# Reading an Interface One Mutation at a Time: a Nanobody Against an Antibiotic Biosynthesis Monooxygenase

## The target and its site

The target was an antibiotic biosynthesis monooxygenase, or possibly one domain of it. The binder was a nanobody, a single antibody domain that makes contact mainly through three loops, CDR1, CDR2 and CDR3. Nothing here was measured: the structures and the binding outcomes were both estimated by computation, the latter from scores of the predicted interfaces.

Target sequence: MGFVIVYRWEIRPGKESQFRQSWEALSQQYCQLYGAEAARLHRGEEQVWMAWTAWPSREQYFLAMERGVPDPEIVEAMDAAVSRRLEPEFLVLEATVE

Starting binder sequence: DVQLVESGGGSVQAGGSLRLSCAASGKISSAYVMGWFRQAPGKEREGVAAGLRFNGFKYYADSVKGRFTVSLDNAENTVYLQMNSLKPEDTALYYCAAGYSTGIPVSSLEAYKYWGQGTQVTVSS

Predicted structure:
């Protein structure tokens, strides 16, 4: 979990379940097929949804992304639920407290 | 049924900047990658930069990393290439491309179904 990407979205009213289900399916594929370690989805207090996604390294993330999307239909369903996508943030693990 | 139209090419001196634009005239799936390729005389067409529409991931060839920036305007179905610190070796015909890249590297020509006609970029010493 040394490399983390944070994604943020504004979700179209009434499309929250479609977004969550599509996001879960896509994230499962990244974990099972492309080496992602974990993914977590949160609904923010200001109605901006946020996902924390973890990879072993920046290199593993880039290799996965360079191969495009694992399932275009899931991506299309997820995007149809989104009104606005914010720029992702890239984070490197600095410290852990368990 | 998608047409891609590039614009913004031209001539500049080394160290200069140019911004290329590519507008799609048809509907582009949110699962598509959009990107830029270039071909210099006597060389093979090579990937320059690309972006995944759905999550904003951006790919850059090593030769342009830090100097070029790709950006996507999904609402306008437009991809841009900001080219800074241009060098004579950046001289080439630049092509816009769009398509799926499921399992195929975004730097590969095979990832792309639709292609523009190209716009010339010339960088003089």
């Amino acid at each position: 979990m040394g490399f983390v990407i944070v994604y943020r979205w504004e979700i179209r009213p009434g499309k929250e379940s479609q977004f969550r289900q599509s996001w879960e399916a896509l994230s499962q594929q990244y974990c099972q097929l492309y080496g992602a370690e974990a993914a977590r989805l949160h609904r923010g207090e200001e109605q901006v949804w946020m996902a924390w996604t973890a990879w072993p390294s920046r290199e593993q993330y880039f290799l996965a992304m360079e191969r495009g999307v694992p399932d275009p239909e899931i991506v299309e369903a997820m995007d149809a639920a989104v009104s606005r996508r914010l720029e992702p943030e890239f984070l490197v693990l600095e410290a852990t407290v368990e | 049924d998608v047409q891609l139209v590039e614009s913004g090419g031209g001539s500049v001196q080394a160290g200069g900047s140019l911004r290329l634009s590519c507008a799609a005239s048809g509907k582009i799936s949110s699962a598509y990658v959009m990107g830029w390729f270039r071909q210099a005389p006597g060389k093979e067409r090579e990937g320059v930069a690309a972006g995944l529409r759905f999550n904003g991931f951006k790919y850059y060839a090593d030769s342009v990393k830090g100097r070029f920036t790709v950006s996507l305007d999904n609402a306008e179905n437009t991809v841009y290439l900001q080219m800074n610190s241009l060098k004579p070796e950046d001289t080439a015909l630049y092509y816009c491309a769009a398509g799926y890249s499921t399992g195929i590297p975004v730097s590969s020509l095979e990832a792309y179904k639709y292609w523009g006609q190209g716009t010339q970029v010339t960088v003089s010493s």

Residues are numbered sequentially along each chain. The site on the target was built mostly from helices. One stretch ran from Tyr61 to Arg67, a loop from Gly68 to Asp71 followed, and a second helical stretch carried Pro72, Glu73, Val75, Glu76, Met78 and Asp79. Leu26, Tyr34 and the strand residue Arg85 completed it. The surface was therefore mixed, with greasy patches beside several acidic side chains.

In the starting model, CDR1 lay over the second helical stretch, CDR2 reached both stretches, and CDR3 ran along the loop between them. Each mutant below was built from the incumbent, the best design so far, and replaced it only if predicted to bind better.

## 1. F57Y

Phe57 sat in CDR2, where its ring packed against the target's Tyr61, Phe62, Met65 and Glu66. The mutation kept the ring and added a hydroxyl group.

The F57Y mutant's engagement with the target likely faded, and by a large margin, so the starting design stayed the incumbent. The tyrosine version had no reliable predicted placement, which left no new contacts to read. One inference is that the added polar group was poorly tolerated in a largely greasy pocket.

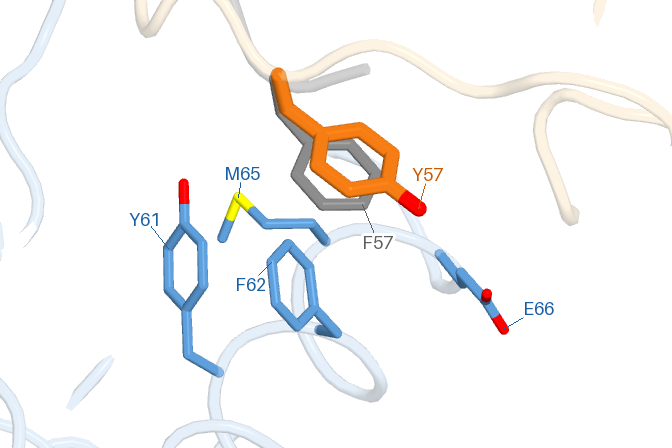
Binder mutation F57Y (old side chain gray, new one orange) with target residues Tyr61, Phe62, Met65 and Glu66 in blue. In every panel, a dashed line is a polar contact in that particular model; the text counts only contacts that most of the models share.

## 2. S29T, A31S, Y100R, S107Y

Two mutations fell in CDR1 and two in CDR3. Ser29 hydrogen-bonded to the target's Glu76, Ala31 packed on Pro72 and Val75, Tyr100 packed on Pro72, and Ser107 had no steady contact.

With all four mutations evaluated together, this binder was predicted to bind more strongly than the incumbent, and it became the new one. Thr29 kept the bond to Glu76 and also packed on it. Ser31 hydrogen-bonded to Glu76, Arg100 formed a salt bridge with it while still covering Pro72, and Tyr107 packed on Glu66. Nearby, Ser101 replaced Thr102 in bonding to the backbone of Val69, and Gly103 moved its backbone pairing from Arg67 to Val69. Better complementarity to the acidic Glu76 is a plausible reason, but no single mutation can be credited.

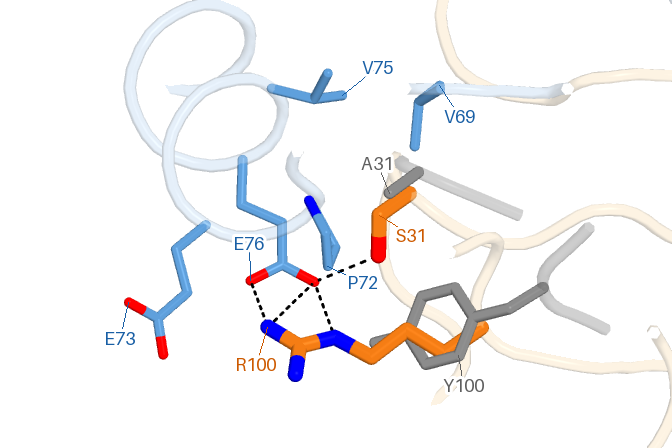
Binder mutations A31S and Y100R with target residues Val69, Pro72, Glu73, Val75 and Glu76.

## 3. F54Y

In the incumbent, Phe54 of CDR2 packed on the target's Leu26, Val69 and Val75, while its backbone hydrogen-bonded to Arg85.

If F54Y was applied to the binder, binding was expected to stay flat, so the incumbent was kept. Tyr54 held all of those contacts, added packing on Met78 and gained a hydrogen bond to the target's Tyr30. The neighboring Asn55 also gained a backbone hydrogen bond to Arg85. The extra contacts brought no predicted gain, perhaps because the ring's packing was already doing most of the work.

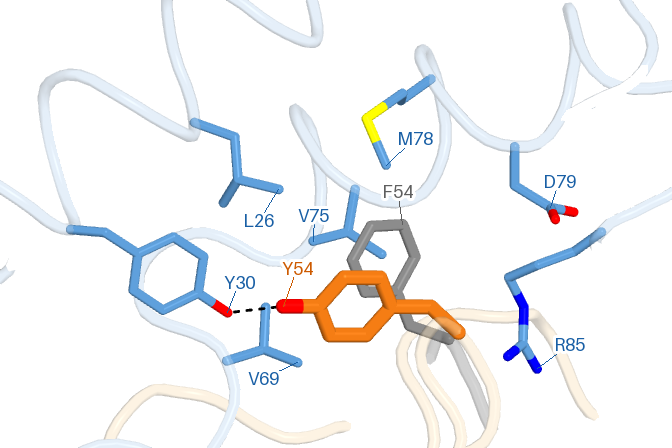
Binder mutation F54Y with target residues Leu26, Tyr30, Val69, Val75, Met78, Asp79 and Arg85.

## 4. S31D, G103D, I104F, P105S

Ser31 packed on the target's Pro72 and Glu76 and hydrogen-bonded to Glu76. In CDR3, Gly103 and Ile104 made backbone pairings with Val69 and Arg67, and Pro105 lay at the edge of contact with Glu66 and Arg67.

Predicted affinity for the target after these four mutations was greatly reduced, and the incumbent remained. No trustworthy pose emerged, so the contacts cannot explain the failure. A negative charge at position 31 would have faced the acidic Glu76, which may have contributed, but the four changes were never separated.

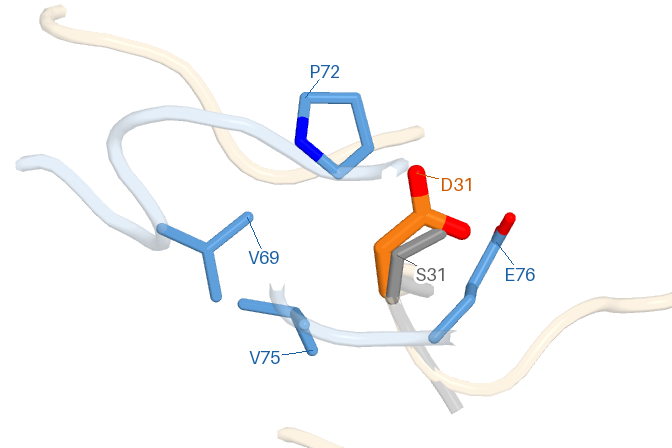
Binder mutation S31D, laid onto the earlier design's pose, with target residues Val69, Pro72, Val75 and Glu76.

## 5. F54M

Position 54 was tested again, this time with a flexible, greasy side chain in place of the ring that packed on Leu26, Val69 and Val75.

For this binder, F54M was predicted to be binding-neutral, and the incumbent stayed. Met54 kept Val69, Val75 and the backbone bond to Arg85 but gave up Leu26. Ser31 gained packing on Val75, while Ser101 lost its packing on Val69. Methionine is also hydrophobic, which probably explains why it could stand in for phenylalanine.

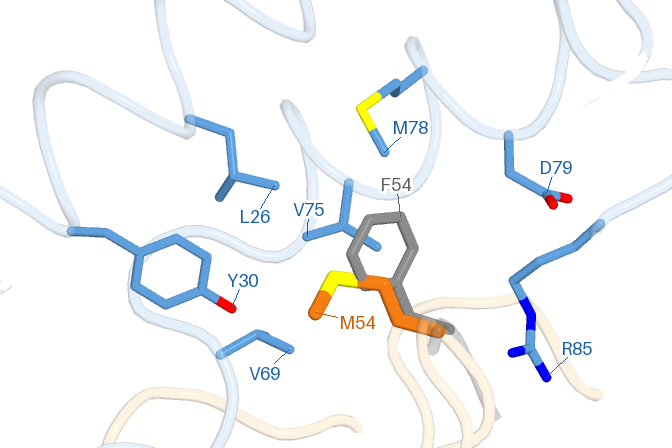
Binder mutation F54M with target residues Leu26, Tyr30, Val69, Val75, Met78, Asp79 and Arg85.

## 6. T29S, F54S, V106I, K113D

Thr29 bonded to and packed on the target's Glu76, and Phe54 filled its greasy patch. Val106 in CDR3 paired through its backbone with Glu66 and packed on it. Lys113 had no steady contact.

This mutant's engagement with the target likely faded, again by a large margin, and the incumbent stayed. Ser29 and Ile106 preserved the contacts of the residues they replaced, and Asp113 made none. Ser54 kept only its backbone bond to Arg85. Elsewhere, Leu52 lost Gly68, Arg100 lost Pro72, and Ser101 lost its bond to the backbone of Val69, though Gly103 gained a backbone pairing with Arg67. Losing the greasy side chain at 54 is the likeliest cause, but it was not isolated.

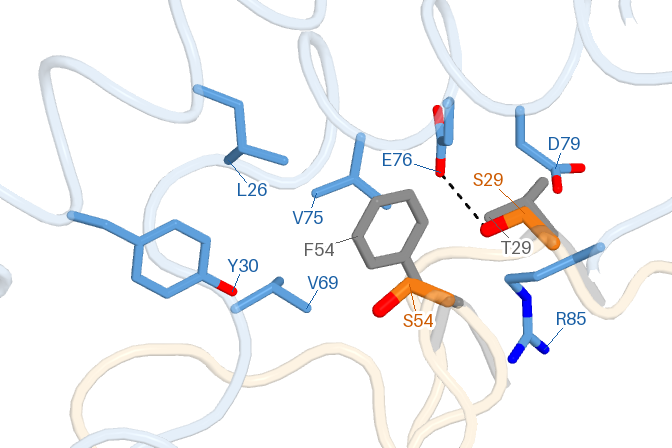
Binder mutations F54S and T29S with target residues Leu26, Tyr30, Val69, Val75, Glu76, Asp79 and Arg85.

## 7. L52F, G56I, G103A, I104L

Leu52 of CDR2 packed on the target's Gly68, and Gly56 touched nothing steadily. Gly103 and Ile104 held their backbone pairings with Val69 and Arg67.

Evaluated together, these mutations gave a binder predicted to bind more weakly than the incumbent, which was kept. Both backbone pairings survived. Phe52 moved to Val69, and Ile56 found Pro88 and Phe90, but Phe54 lost its packing on Leu26, Val69 and Val75. The new greasy contacts probably did not repay that loss. Which mutation caused it remains unknown.

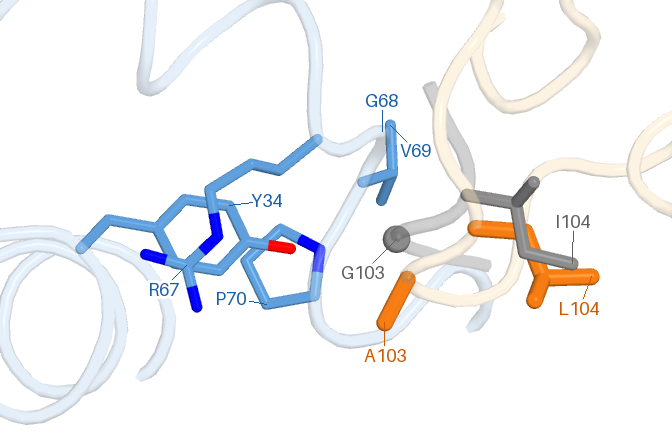
Binder mutations G103A and I104L with target residues Tyr34, Arg67, Gly68, Val69 and Pro70.

## 8. S30N

Ser30, in CDR1, packed on the target's Asp79.

If S30N was applied, binding was expected to stay flat, and the incumbent was retained. Asn30 still packed on Asp79 and added a hydrogen bond to it, while Ser101 lost its packing on Val69. The small gain and small loss may simply have offset each other.

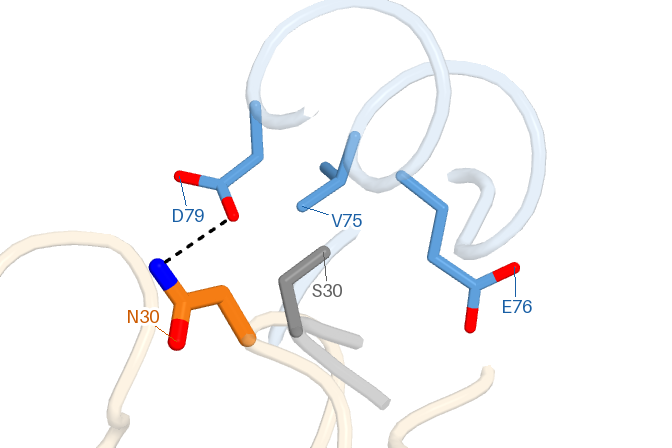
Binder mutation S30N with target residues Val75, Glu76 and Asp79.

## 9. R53Q

Arg53, in CDR2, only grazed the target's Arg85. The mutation removed its positive charge.

Predicted affinity for the target after R53Q was unchanged, so the incumbent held. Gln53 grazed Arg85 in the same way, and the only listed loss was Ser101's packing on Val69. A side chain so little engaged probably had little to contribute.

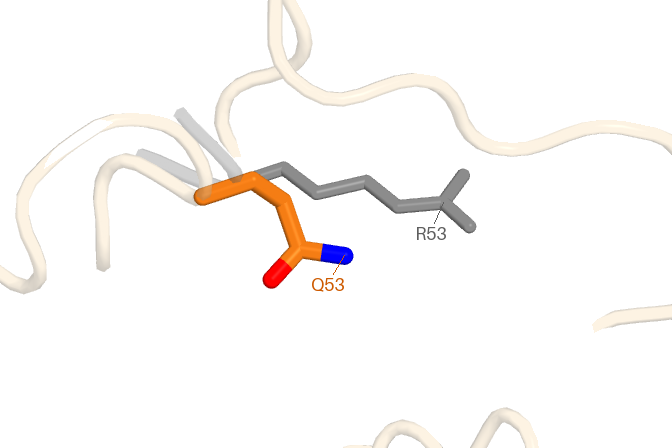
Binder mutation R53Q, with no target residue close enough to be drawn.

## 10. L52Y, Y59F, G103D, Y107F

Leu52 packed on the target's Gly68, Tyr59 and Tyr107 both packed on Glu66, and Gly103 paired through its backbone with Val69.

For this binder, the combination was predicted to hinder binding severely, and the incumbent stayed. Tyr52 kept Gly68 and bonded to its backbone, and Phe59 added Met65. Asp103 exchanged the Val69 pairing for packing on Tyr34 and a backbone bond to Arg67, and Phe107 lost steady contact. Phe54 lost Leu26, Phe57 lost Glu66, and Ser101 lost its packing on Val69. The disturbed CDR3 backbone may have mattered most, but the contacts do not settle it.

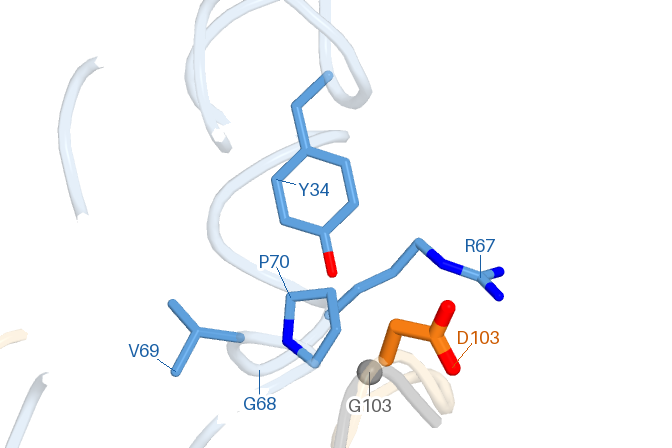
Binder mutation G103D with target residues Tyr34, Arg67, Gly68, Val69 and Pro70.

## 11. Y59R

Tyr59, in CDR2, packed on the target's Glu66. Arginine offered a positive charge to the same acidic partner.

The Y59R mutant's engagement with the target likely faded, and the incumbent was kept. The expected salt bridge with Glu66 did form, Lys58 gained one with Glu87, Leu52 reached Met65, and Gly103 added a pairing with Arg67. Against this, Phe57 lost Glu66, Arg100 lost Pro72, and Ser101 lost its packing on Val69. Perhaps the new charge pairs did not pay for the lost packing.

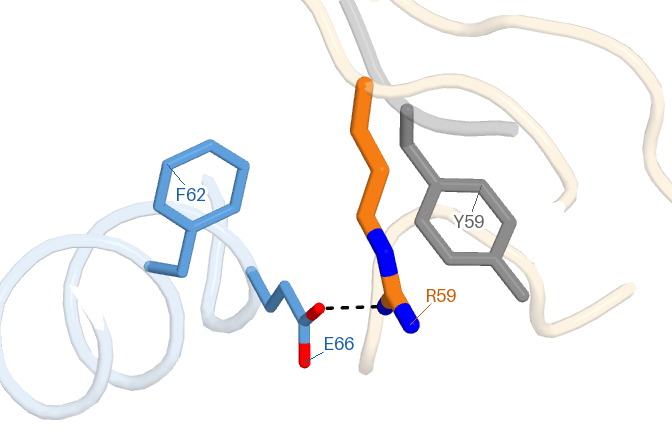
Binder mutation Y59R with target residues Phe62 and Glu66.

## 12. V106A

Val106 paired through its backbone with the target's Glu66, and its side chain packed on the same residue. Alanine trimmed that side chain.

Evaluated alone, V106A gave a binder predicted to bind more weakly than the incumbent, which remained. The backbone pairing survived but the packing on Glu66 disappeared. Phe54 and Ser101 both lost packing on Val69, while Leu52 gained it and Gly103 paired with Arg67. The smaller side chain probably covered too little surface.

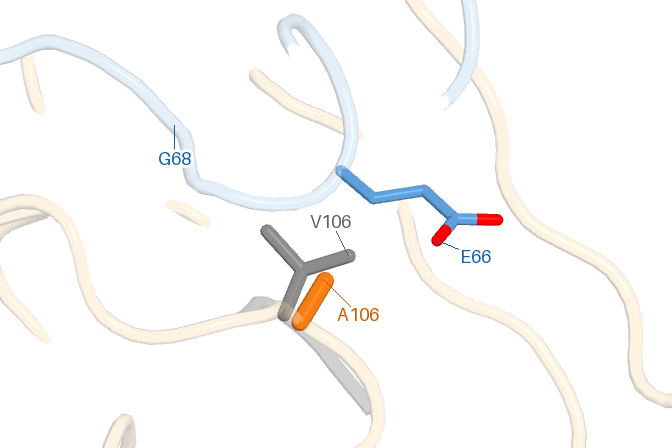
Binder mutation V106A with target residues Glu66 and Gly68.

## 13. T29N

Thr29 hydrogen-bonded to the target's Glu76 and packed on it.

If T29N was applied, binding was expected to stay flat, and the incumbent held. Asn29 made the same two contacts. Both side chains are polar and uncharged, which probably made them interchangeable here.

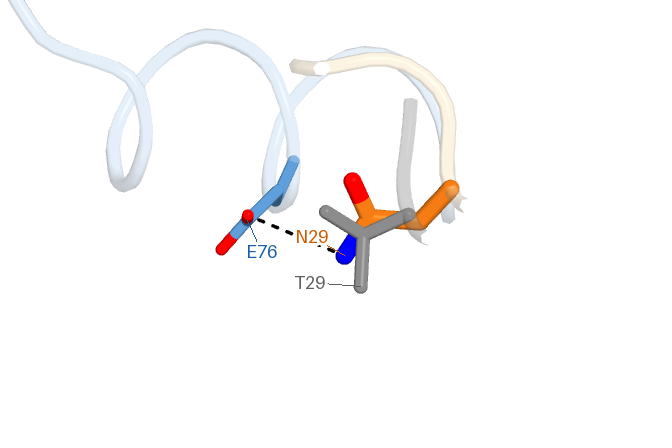
Binder mutation T29N with target residue Glu76.

## 14. I104R

Ile104 met the target through a backbone pairing with Arg67, with no steady side-chain contact.

Predicted affinity for the target after I104R was unchanged, and the incumbent was kept. The backbone pairing persisted, and Asn55 gained a backbone bond to Arg85. Since the contact at 104 came from the backbone, the side chain likely had little influence.

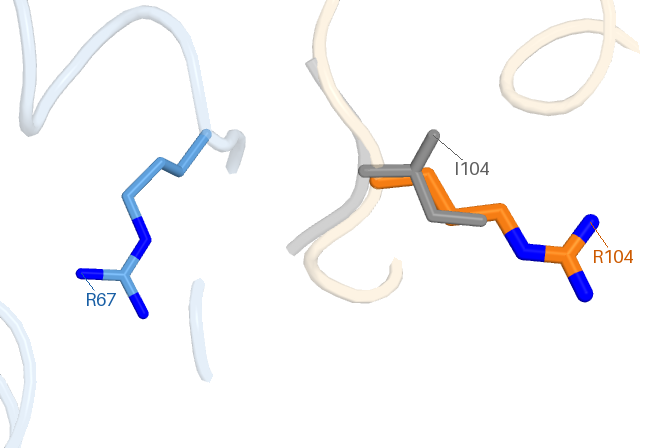
Binder mutation I104R with target residue Arg67.

## 15. Y59L, R100G, S101G, P105G

Tyr59 packed on the target's Glu66. Arg100 covered Pro72 and held the salt bridge with Glu76. Ser101 packed on Val69 and bonded to its backbone, and Pro105 lay near Glu66 and Arg67.

For this binder, the four mutations together were predicted to hinder binding, so the incumbent stayed. Leu59 packed on Met65 as well as Glu66, and Gly105 gained a backbone pairing with Arg67. But Gly100 and Gly101 kept only marginal contact, losing the salt bridge and the bond to Val69. Leu52 and Phe54 also lost packing on Gly68 and Leu26, and Phe57 exchanged Glu66 for Phe90. Removing two working CDR3 side chains is a reasonable explanation, though not an isolated one.

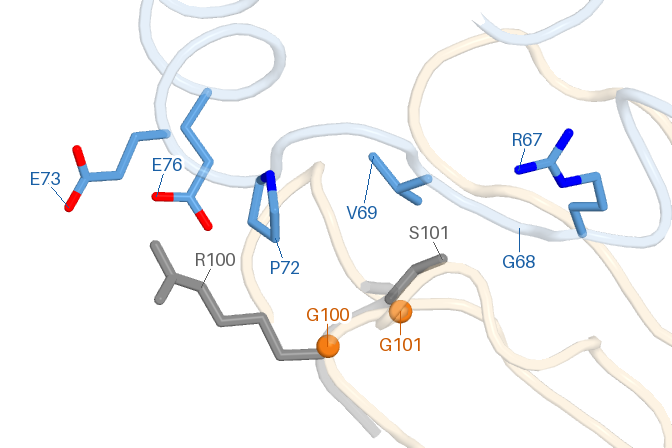
Binder mutations S101G and R100G with target residues Arg67, Gly68, Val69, Pro72, Glu73 and Glu76.

## 16. V106W

Position 106 returned, with Val106 again pairing with and packing on the target's Glu66. Tryptophan put a large aromatic side chain there.

The V106W mutant's engagement with the target likely intensified, and it became the new incumbent. Trp106 kept both contacts with Glu66. Around it, Tyr59 packed on Met65 and bonded to its backbone, and Pro105 packed on Arg67. Phe54 and Ser101 lost packing on Val69, and Phe57 lost Glu66. The larger side chain probably buried more surface, in line with the weakening predicted for alanine.

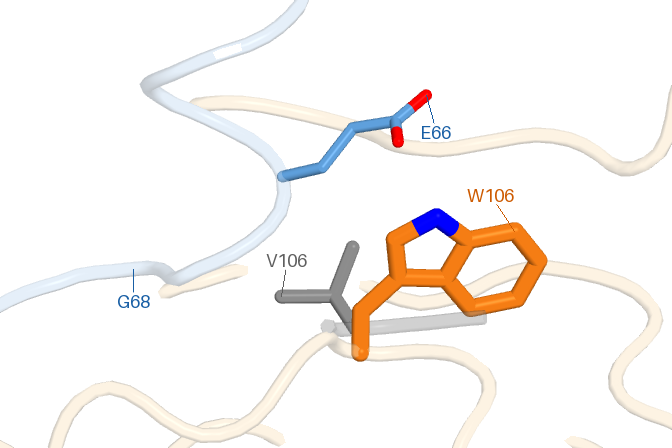
Binder mutation V106W with target residues Glu66 and Gly68.

## The final design

The last incumbent was the best design overall, predicted to bind far better than the start. It carried S29T, A31S, Y100R, S107Y and V106W.

Final binder sequence: DVQLVESGGGSVQAGGSLRLSCAASGKITSSYVMGWFRQAPGKEREGVAAGLRFNGFKYYADSVKGRFTVSLDNAENTVYLQMNSLKPEDTALYYCAAGRSTGIPWYSLEAYKYWGQGTQVTVSS

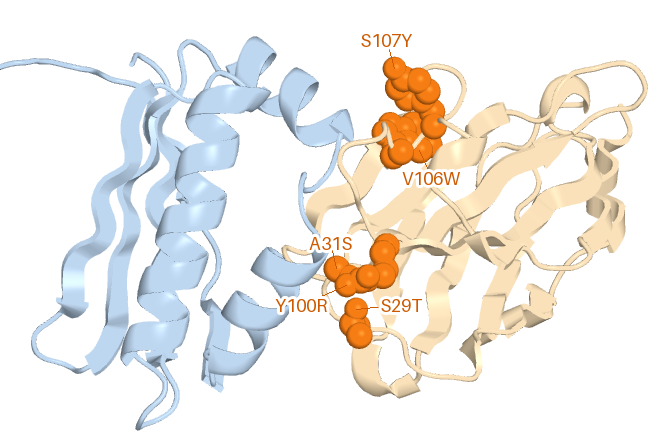
The whole final complex, target pale blue and binder pale orange, with side chains that differ from the start as orange spheres.

## What this target wants from a binder

The predictions favored a greasy anchor at position 54, facing Leu26, Val69 and Val75. Phenylalanine, tyrosine and methionine served equally well, while serine appeared only in a combination that failed badly. Position 57 was stricter: phenylalanine suited the pocket around Tyr61, Phe62 and Met65, and tyrosine alone was predicted to be very costly.

At position 106 size appeared to help, with alanine weaker than valine and tryptophan stronger. Isoleucine was never tested alone. At 59 the predictions favored keeping tyrosine over arginine; phenylalanine and leucine appeared only in losing combinations.

Around Glu76, the predictions favored polar or positive side chains: threonine or asparagine at 29, serine at 31 and arginine at 100. The benefits of Ser31 and Arg100 were seen only as part of a group. Negative charge facing this acidic patch is best avoided, though that advice rests on chemistry and one unresolved combination.

In CDR3, Ser101 and Gly103 are best left alone, since every combination that changed either one lost, although neither was tested singly. Positions 30, 53 and 104 tolerated the single changes tried, which makes them sensible places to adjust other properties.